# Design review: an antibody Fv against a Hyphomicrobiales response regulator domain-containing protein

The target was a response regulator domain-containing protein from Hyphomicrobiales, possibly a single domain of it, with this sequence: MERPRINGASRTEISPDLSSRERECILWVARGKSSWDIGHILGISDNTVNFHIKNAMRKLEVSSRTVAAVKALNSGIIEL

The starting binder was an antibody Fv: VH: EVQLVQSGAEVKKPGSSVKVSCKASGYTFTDYNMHWVRQAPGQSLEWIGYIIPKSGKTDYNQKFKNRATLTVDNPTNTAYMELSSLRSEDTAFYYCVNLYLMTYYWGQGTLVTVSS VL: DIQLTQSPSTLSASVGDRVTITCRASESLRKSHAAGLTWFQQKPGKAPKLLMYALDYPGSGVPSRFSGSGSGTEFTLTISSLQPDDFATYYCQQNDGGVWSFGQGTKVEVK

Binder residues are marked HC (heavy chain) or LC (light chain), and unmarked residues belong to the target. Numbering is sequential along each chain rather than by an antibody scheme. All structures and binding effects here were predicted by a model, so experiments might show something different.

The site was largely helical and lay between target S20 and S45. In the starting model, the heavy chain covered S20, R21, E24, L27, W28 and L42. The light chain shared W28 and extended over R31, W36, D37, H40 and I41. Each step was made on the running best and compared with it.

## Step 1: HC Y32L

HC Y32L, in CDR-H1, underperformed the starting design in silico by a wide margin. The tyrosine had rested against target S20, R21 and E24, with hydrogen bonds to E24 and the R21 backbone. With leucine, the model could not place the binder reliably, so the new contacts were unknown. Leucine lacks both the ring and the hydroxyl, which probably suited this polar patch. The starting design remained the running best.

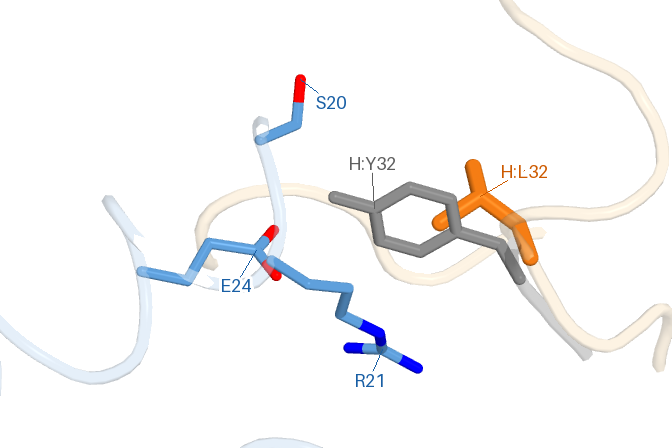
HC Y32L is overlaid on the earlier design's pose, with the old side chain in gray, the new one in orange and target S20, R21 and E24 in blue. The close-ups each come from a single predicted structure, whose polar contacts are dashed; only those that persist from model to model count as bonds in the text.

## Step 2: LC G97I

With LC G97I, in CDR-L3, the modelled interaction got stronger. Glycine had only grazed target G39, H40, G43 and I44, whereas isoleucine settled against W36, H40, I44 and S45. A branched hydrocarbon probably helped by covering aromatic and aliphatic surface that glycine had left open. The change was carried forward.

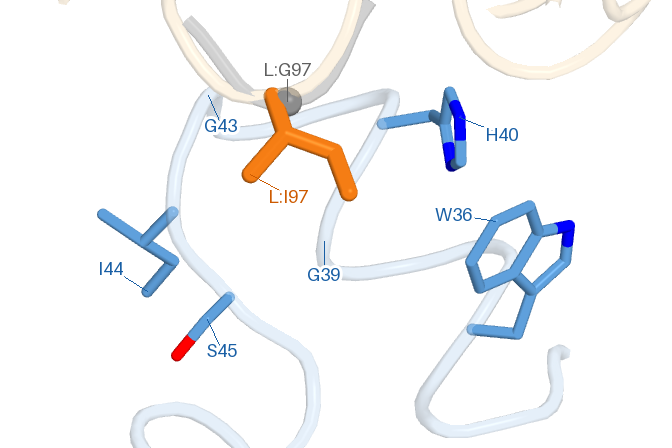
LC G97I is shown with target W36, G39, H40, G43, I44 and S45.

## Step 3: HC L101F and LC A35M

HC L101F in CDR-H3 and LC A35M in CDR-L1 together outperformed the running best in silico. Phenylalanine kept leucine's contacts with target S20 and E24, including the hydrogen bond from its own backbone to E24, and also reached R23. Methionine kept alanine's contacts with D37 and I41 and added K33.

Nearby, LC S32 gained contact with W36 and a hydrogen bond to D37, while HC M102 lost contact with E24 and LC H33 with W36. Both larger side chains covered more of the target, so either could have supplied the benefit. Both were kept.

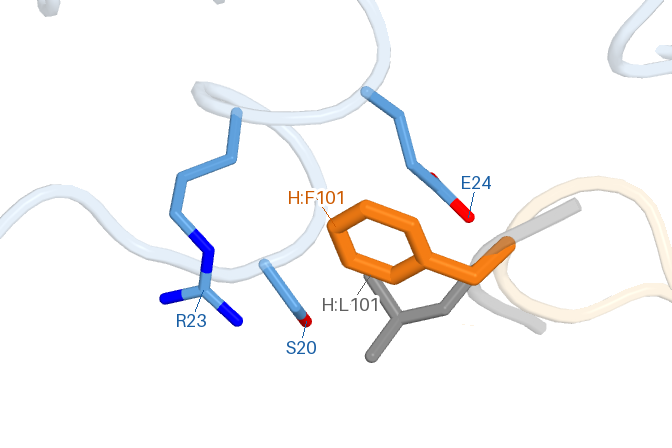
HC L101F is shown beside target S20, R23 and E24.

## Step 4: HC I52D

HC I52D, in CDR-H2, strengthened the modelled interaction. Neither isoleucine nor aspartate made steady contact with the target, so the contacts did not explain the gain. An effect on loop shape or longer-range electrostatics was possible but not demonstrated. The aspartate became part of the running best.

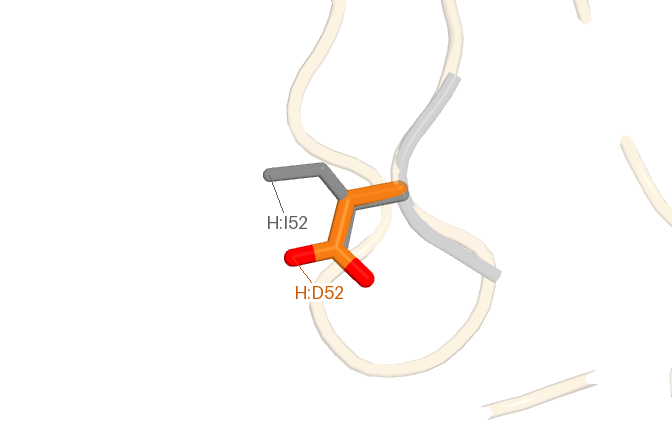
HC I52D is shown with no target residue close enough to draw.

## Step 5: LC I97G

LC I97G, which restored the original glycine, underperformed in silico. Isoleucine's close fit against target G39, H40, I44 and S45 gave way to glancing contacts. LC D96 gained a hydrogen bond to H40, but that apparently did not make up for the missing side chain. The result agreed with step 2, and isoleucine stayed.

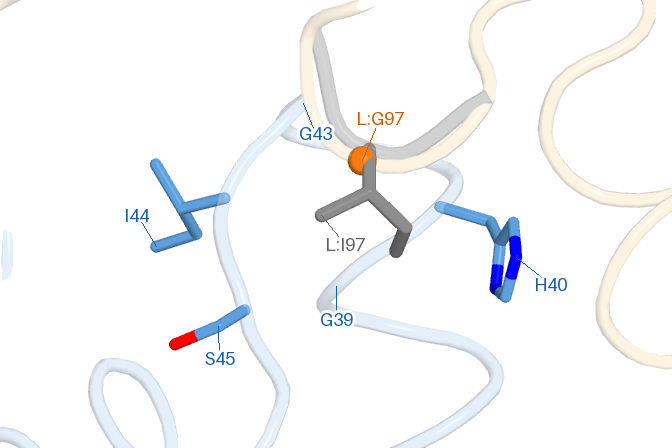
LC I97G is shown with target G39, H40, G43, I44 and S45.

## Step 6: HC F101V

The modelled interaction got weaker with HC F101V. Valine preserved the backbone hydrogen bond to target E24 but lost the ring's packing against S20, R23 and E24, although HC M102 regained contact with E24. Valine was probably too short to span this stretch of helix, which suggested that the side chain mattered as well as the backbone bond. Phenylalanine was retained.

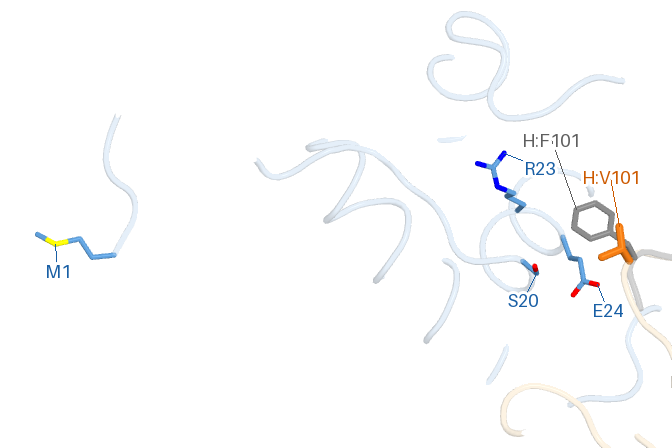
HC F101V is shown with target M1, S20, R23 and E24.

## Step 7: LC A34S

LC A34S, in CDR-L1, left the modelled interaction about the same. Neither residue held a steady contact with the target, so the added hydroxyl seemed to have no partner across the interface. The running best kept alanine.

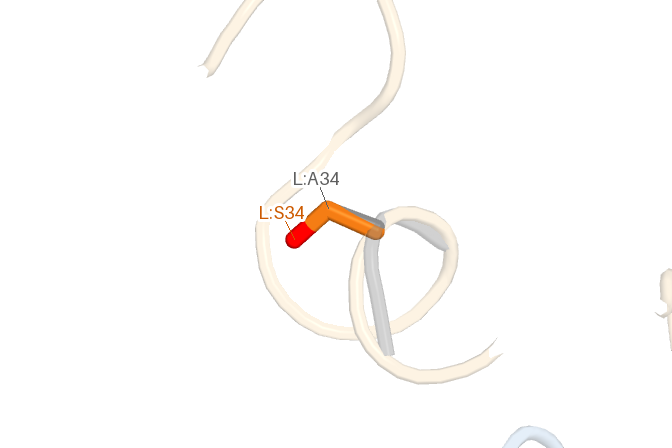
LC A34S is shown without target residues, none being near enough to draw.

## Step 8: HC Y32R

HC Y32R made the modelled interaction much weaker. Tyrosine had lain against target R21 and E24 and hydrogen-bonded to E24. Arginine formed a salt bridge with E24 and a hydrogen bond to S20, but its contact with R21 brought like charges close together. The backbone hydrogen bond from HC D31 to R21 disappeared, as did the bond from HC Y100 to S20.

Repulsion and the disturbed neighbouring bonds plausibly outweighed the salt bridge. Where opposite target charges sit side by side, a neutral polar ring can engage both without repelling either. The change was dropped.

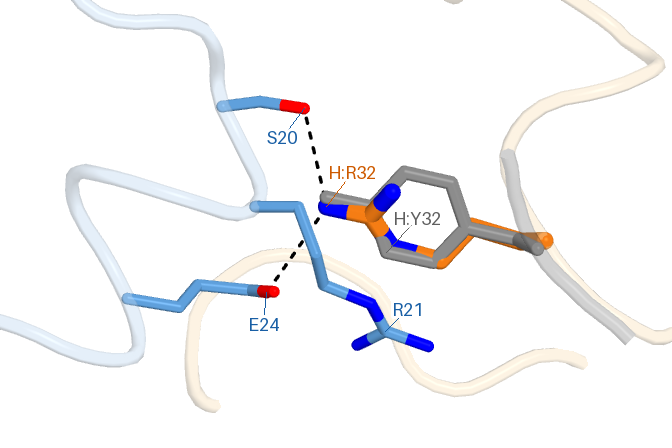
HC Y32R is shown beside target S20, R21 and E24.

## Step 9: HC Y32L

HC Y32L, now made on the updated running best, again underperformed heavily in silico. It removed the tyrosine that contacted target R21 and hydrogen-bonded to E24, and once more no dependable binding orientation emerged. The gains made elsewhere had evidently not made this tyrosine dispensable, and it stayed.

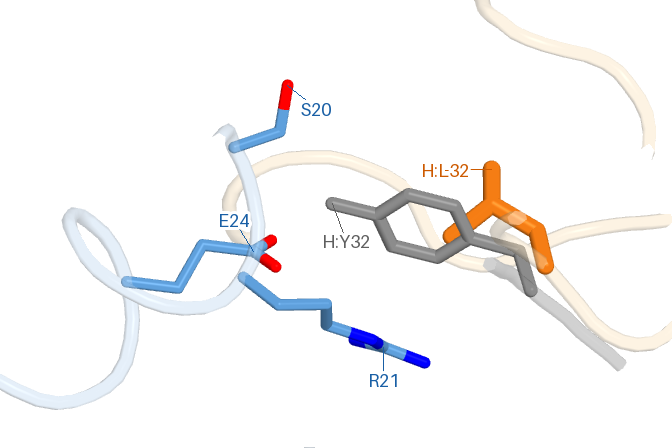
HC Y32L is shown with target S20, R21 and E24.

## Step 10: LC G98R

LC G98R, in CDR-L3, weakened the modelled interaction. Glycine had only brushed target G43, and arginine merely skimmed G43 and S45. These faint contacts did little to explain the loss. A long, charged side chain without a partner may have been costly, or the loop may have needed glycine's flexibility. Glycine was kept.

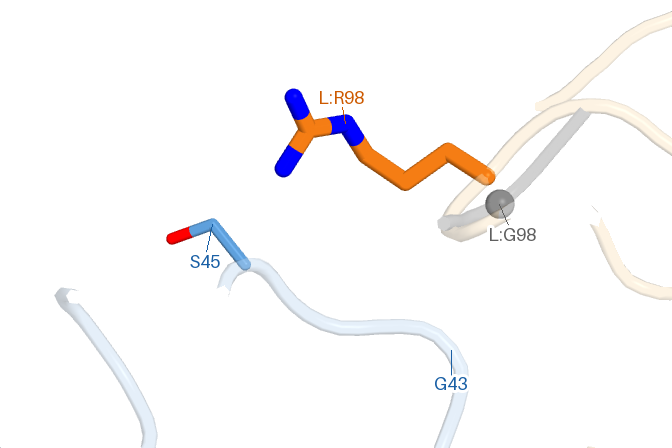
LC G98R is shown near target G43 and S45.

## Step 11: HC N33Y and LC M35L

Combining HC N33Y in CDR-H1 with LC M35L in CDR-L1 gave a stronger modelled interaction. Asparagine had scarcely reached target G43, whereas tyrosine lay against I44, a nonpolar partner suited to its ring. Leucine contacted D37 and I41, as methionine had, and also K33, which methionine no longer reached in the running best.

Elsewhere, LC G98 formed a backbone-to-backbone hydrogen bond with G43, LC S32 gained contact with H40, and LC I97 lost contact with G39. HC Y32 replaced HC Y100 as the hydrogen-bond partner of S20. Closer engagement of the target loop at G43 and I44 was a plausible reason for the gain, though neither change was tested alone. Both were carried forward.

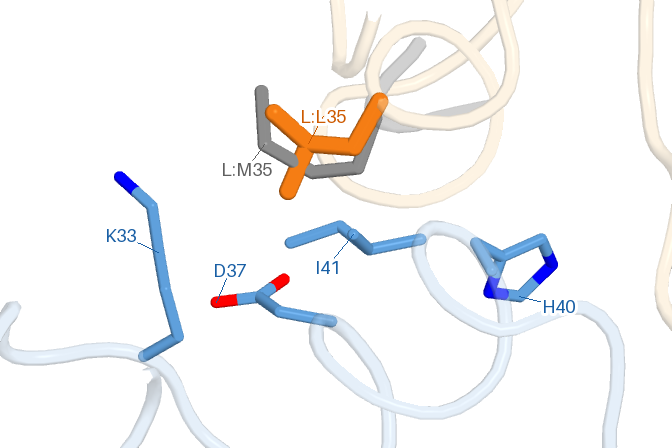
LC M35L is shown with target K33, D37, H40 and I41.

## Step 12: LC L35M and LC I97R

LC L35M with LC I97R performed about level with the running best in silico. Methionine met the same target residues as leucine: K33, D37 and I41. Arginine kept isoleucine's contacts with W36, H40 and I44 and exchanged S45 for G39, so its aliphatic stem may have stood in for the hydrocarbon side chain. The S20 hydrogen bond moved back to HC Y100, and LC S32 lost contact with H40. Neither change was adopted.

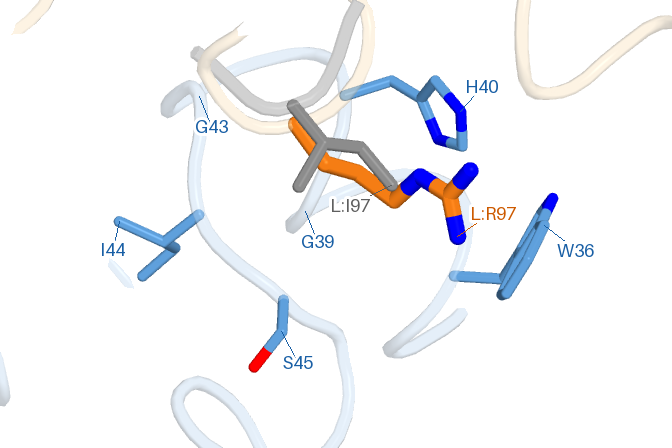
LC I97R is shown among target W36, G39, H40, G43, I44 and S45.

## Step 13: HC S55T and LC I97R

Pairing HC S55T, in CDR-H2, with LC I97R left the modelled interaction essentially unchanged. Neither serine nor threonine engaged the target steadily. Arginine again lay along W36, G39, H40 and I44 and gave up isoleucine's contact with S45. This time it also hydrogen-bonded to H40, with no evident net benefit. The running best stayed as it was.

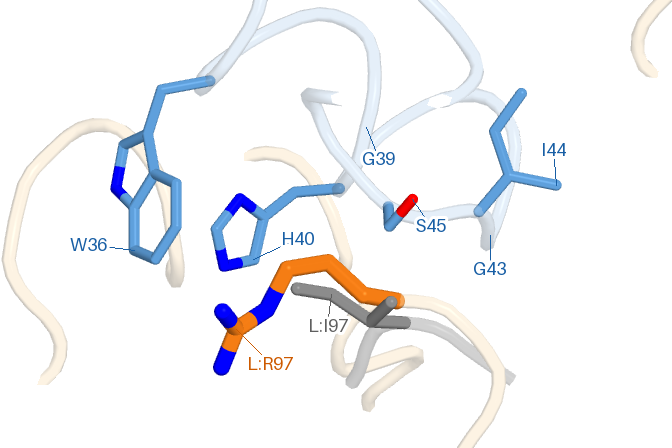
LC I97R is shown with nearby target residues, including W36, H40 and I44.

## Step 14: HC L99S

HC L99S, in CDR-H3, underperformed sharply in silico. Leucine had rested against target L42, while serine made no lasting contact. LC I97 also lost S45, and new contacts from HC M102 to L27 and from LC A54 to W28 did not compensate. The leucine pair probably formed a hydrophobic anchor that a small polar residue could not replace, so a modest footprint was no sign that the position was free to change. Leucine was retained.

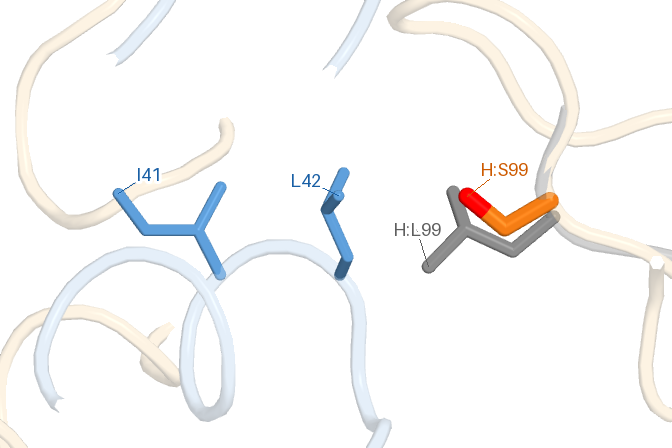
HC L99S is shown beside target I41 and L42.

## Step 15: HC M102F and LC G98D

The modelled interaction became far weaker with HC M102F in CDR-H3 and LC G98D in CDR-L3. Methionine had contacted target W28, and phenylalanine spread across E24, L27, W28 and L42. Aspartate lost glycine's backbone hydrogen bond with G43 and found no steady contact of its own. LC H33 gained a hydrogen bond to H40.

The ring may have crowded the interface despite its wider reach, or aspartate may have distorted the loop. The latter would fit step 10, where replacing the same glycine also hurt, but the two effects could not be separated. Both changes were discarded.

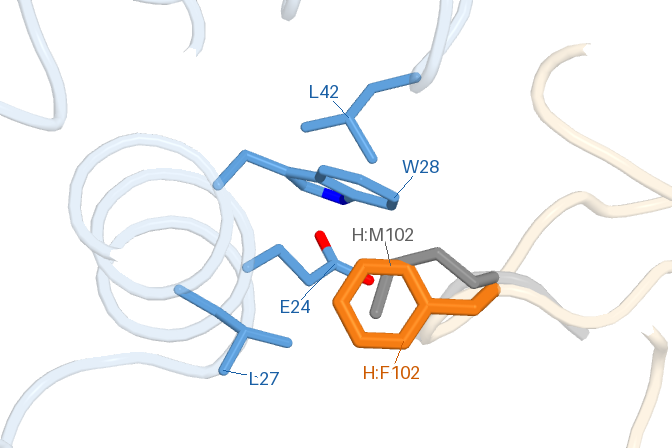
HC M102F is shown with target E24, L27, W28 and L42.

## Step 16: HC F101L and LC I97G

HC F101L and LC I97G, both returns to starting residues, together fell far below the running best in silico. Leucine held the contact and backbone hydrogen bond with target E24 but lost S20 and R23. Glycine gave up isoleucine's fit against W36, H40, I44 and S45, leaving only light contact around H40 and the adjacent loop. Removing bulk from two separate patches probably explained the large loss, in line with steps 5 and 6. Neither change was kept.

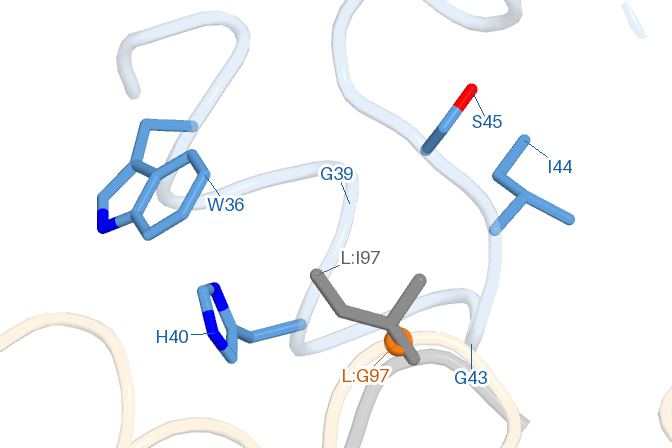
LC I97G is shown among target W36, G39, H40, G43, I44 and S45.

## Step 17: LC I97R

LC I97R on its own roughly matched the running best in silico. Arginine preserved the contacts with target W36, H40 and I44, traded S45 for G39 and hydrogen-bonded to H40. The position therefore seemed to need a side chain that covered this surface, though not necessarily a wholly nonpolar one. The result also suggested that LC L35M and HC S55T had been close to neutral in steps 12 and 13. Isoleucine stayed.

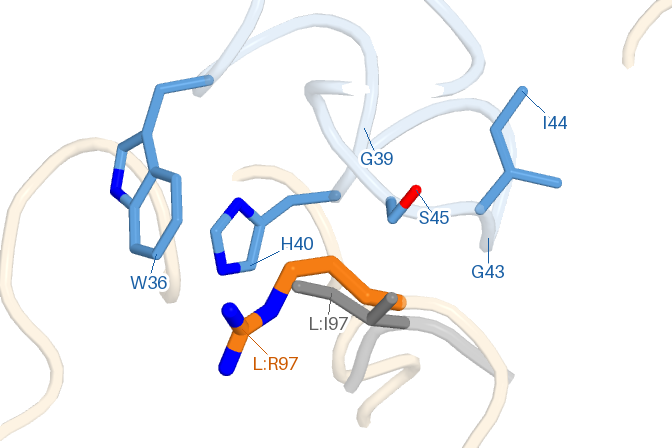
LC I97R is shown beside target W36, G39, H40, G43, I44 and S45.

## The overall best design

The best design was the one reached in step 11: VH: EVQLVQSGAEVKKPGSSVKVSCKASGYTFTDYYMHWVRQAPGQSLEWIGYIDPKSGKTDYNQKFKNRATLTVDNPTNTAYMELSSLRSEDTAFYYCVNLYFMTYYWGQGTLVTVSS VL: DIQLTQSPSTLSASVGDRVTITCRASESLRKSHALGLTWFQQKPGKAPKLLMYALDYPGSGVPSRFSGSGSGTEFTLTISSLQPDDFATYYCQQNDIGVWSFGQGTKVEVK

It differed from the start by HC N33Y, HC I52D, HC L101F, LC A35L and LC G97I. It far outperformed the starting design in silico, and its interface was predicted with confidence.

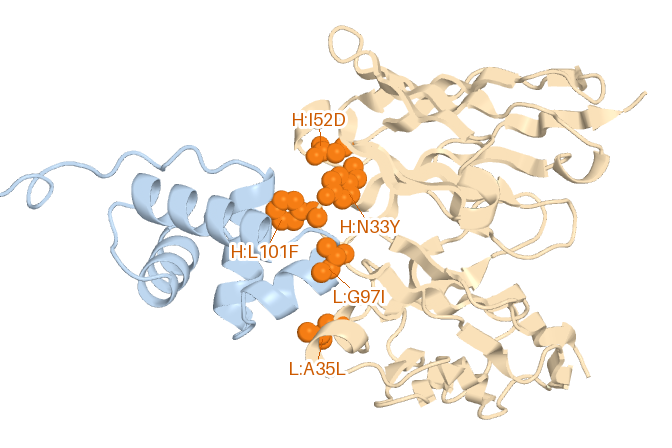
The whole final complex is shown with the target in pale blue, the binder in pale orange and the side chains that differ from the start as orange spheres.

## What this target wants from a binder

On the heavy chain, the predictions favored a neutral, hydrogen-bonding aromatic at HC Y32 against target S20, R21 and E24, and a hydrophobic side chain at HC L99 against L42. They also favored a large ring at HC F101, spanning S20, R23 and E24 while its backbone bonded to E24. Target W28 was covered by HC M102, LC Y53 and LC Y57, whose separate contributions were not tested.

On the light chain, the predictions favored a substantial side chain at LC position 97 against W36, H40 and I44, where isoleucine and arginine served about equally. Glycine was preferred at LC position 98, beside the G43 backbone. Leucine or methionine fitted LC position 35, over K33, D37 and I41, and HC Y33 fitted against I44, although these improved the design only in paired changes. HC D52 was favored for reasons the contacts did not reveal.

The predictions argued against leucine or arginine at HC position 32, serine at HC position 99, valine at HC position 101, glycine at LC position 97 and arginine at LC position 98, as well as the combination of HC M102F and LC G98D. Overall, they favored preserving HC Y32 and HC L99 while extending side chains over nearby target surface, and an added salt bridge or hydrogen bond did not by itself ensure a stronger modelled interaction.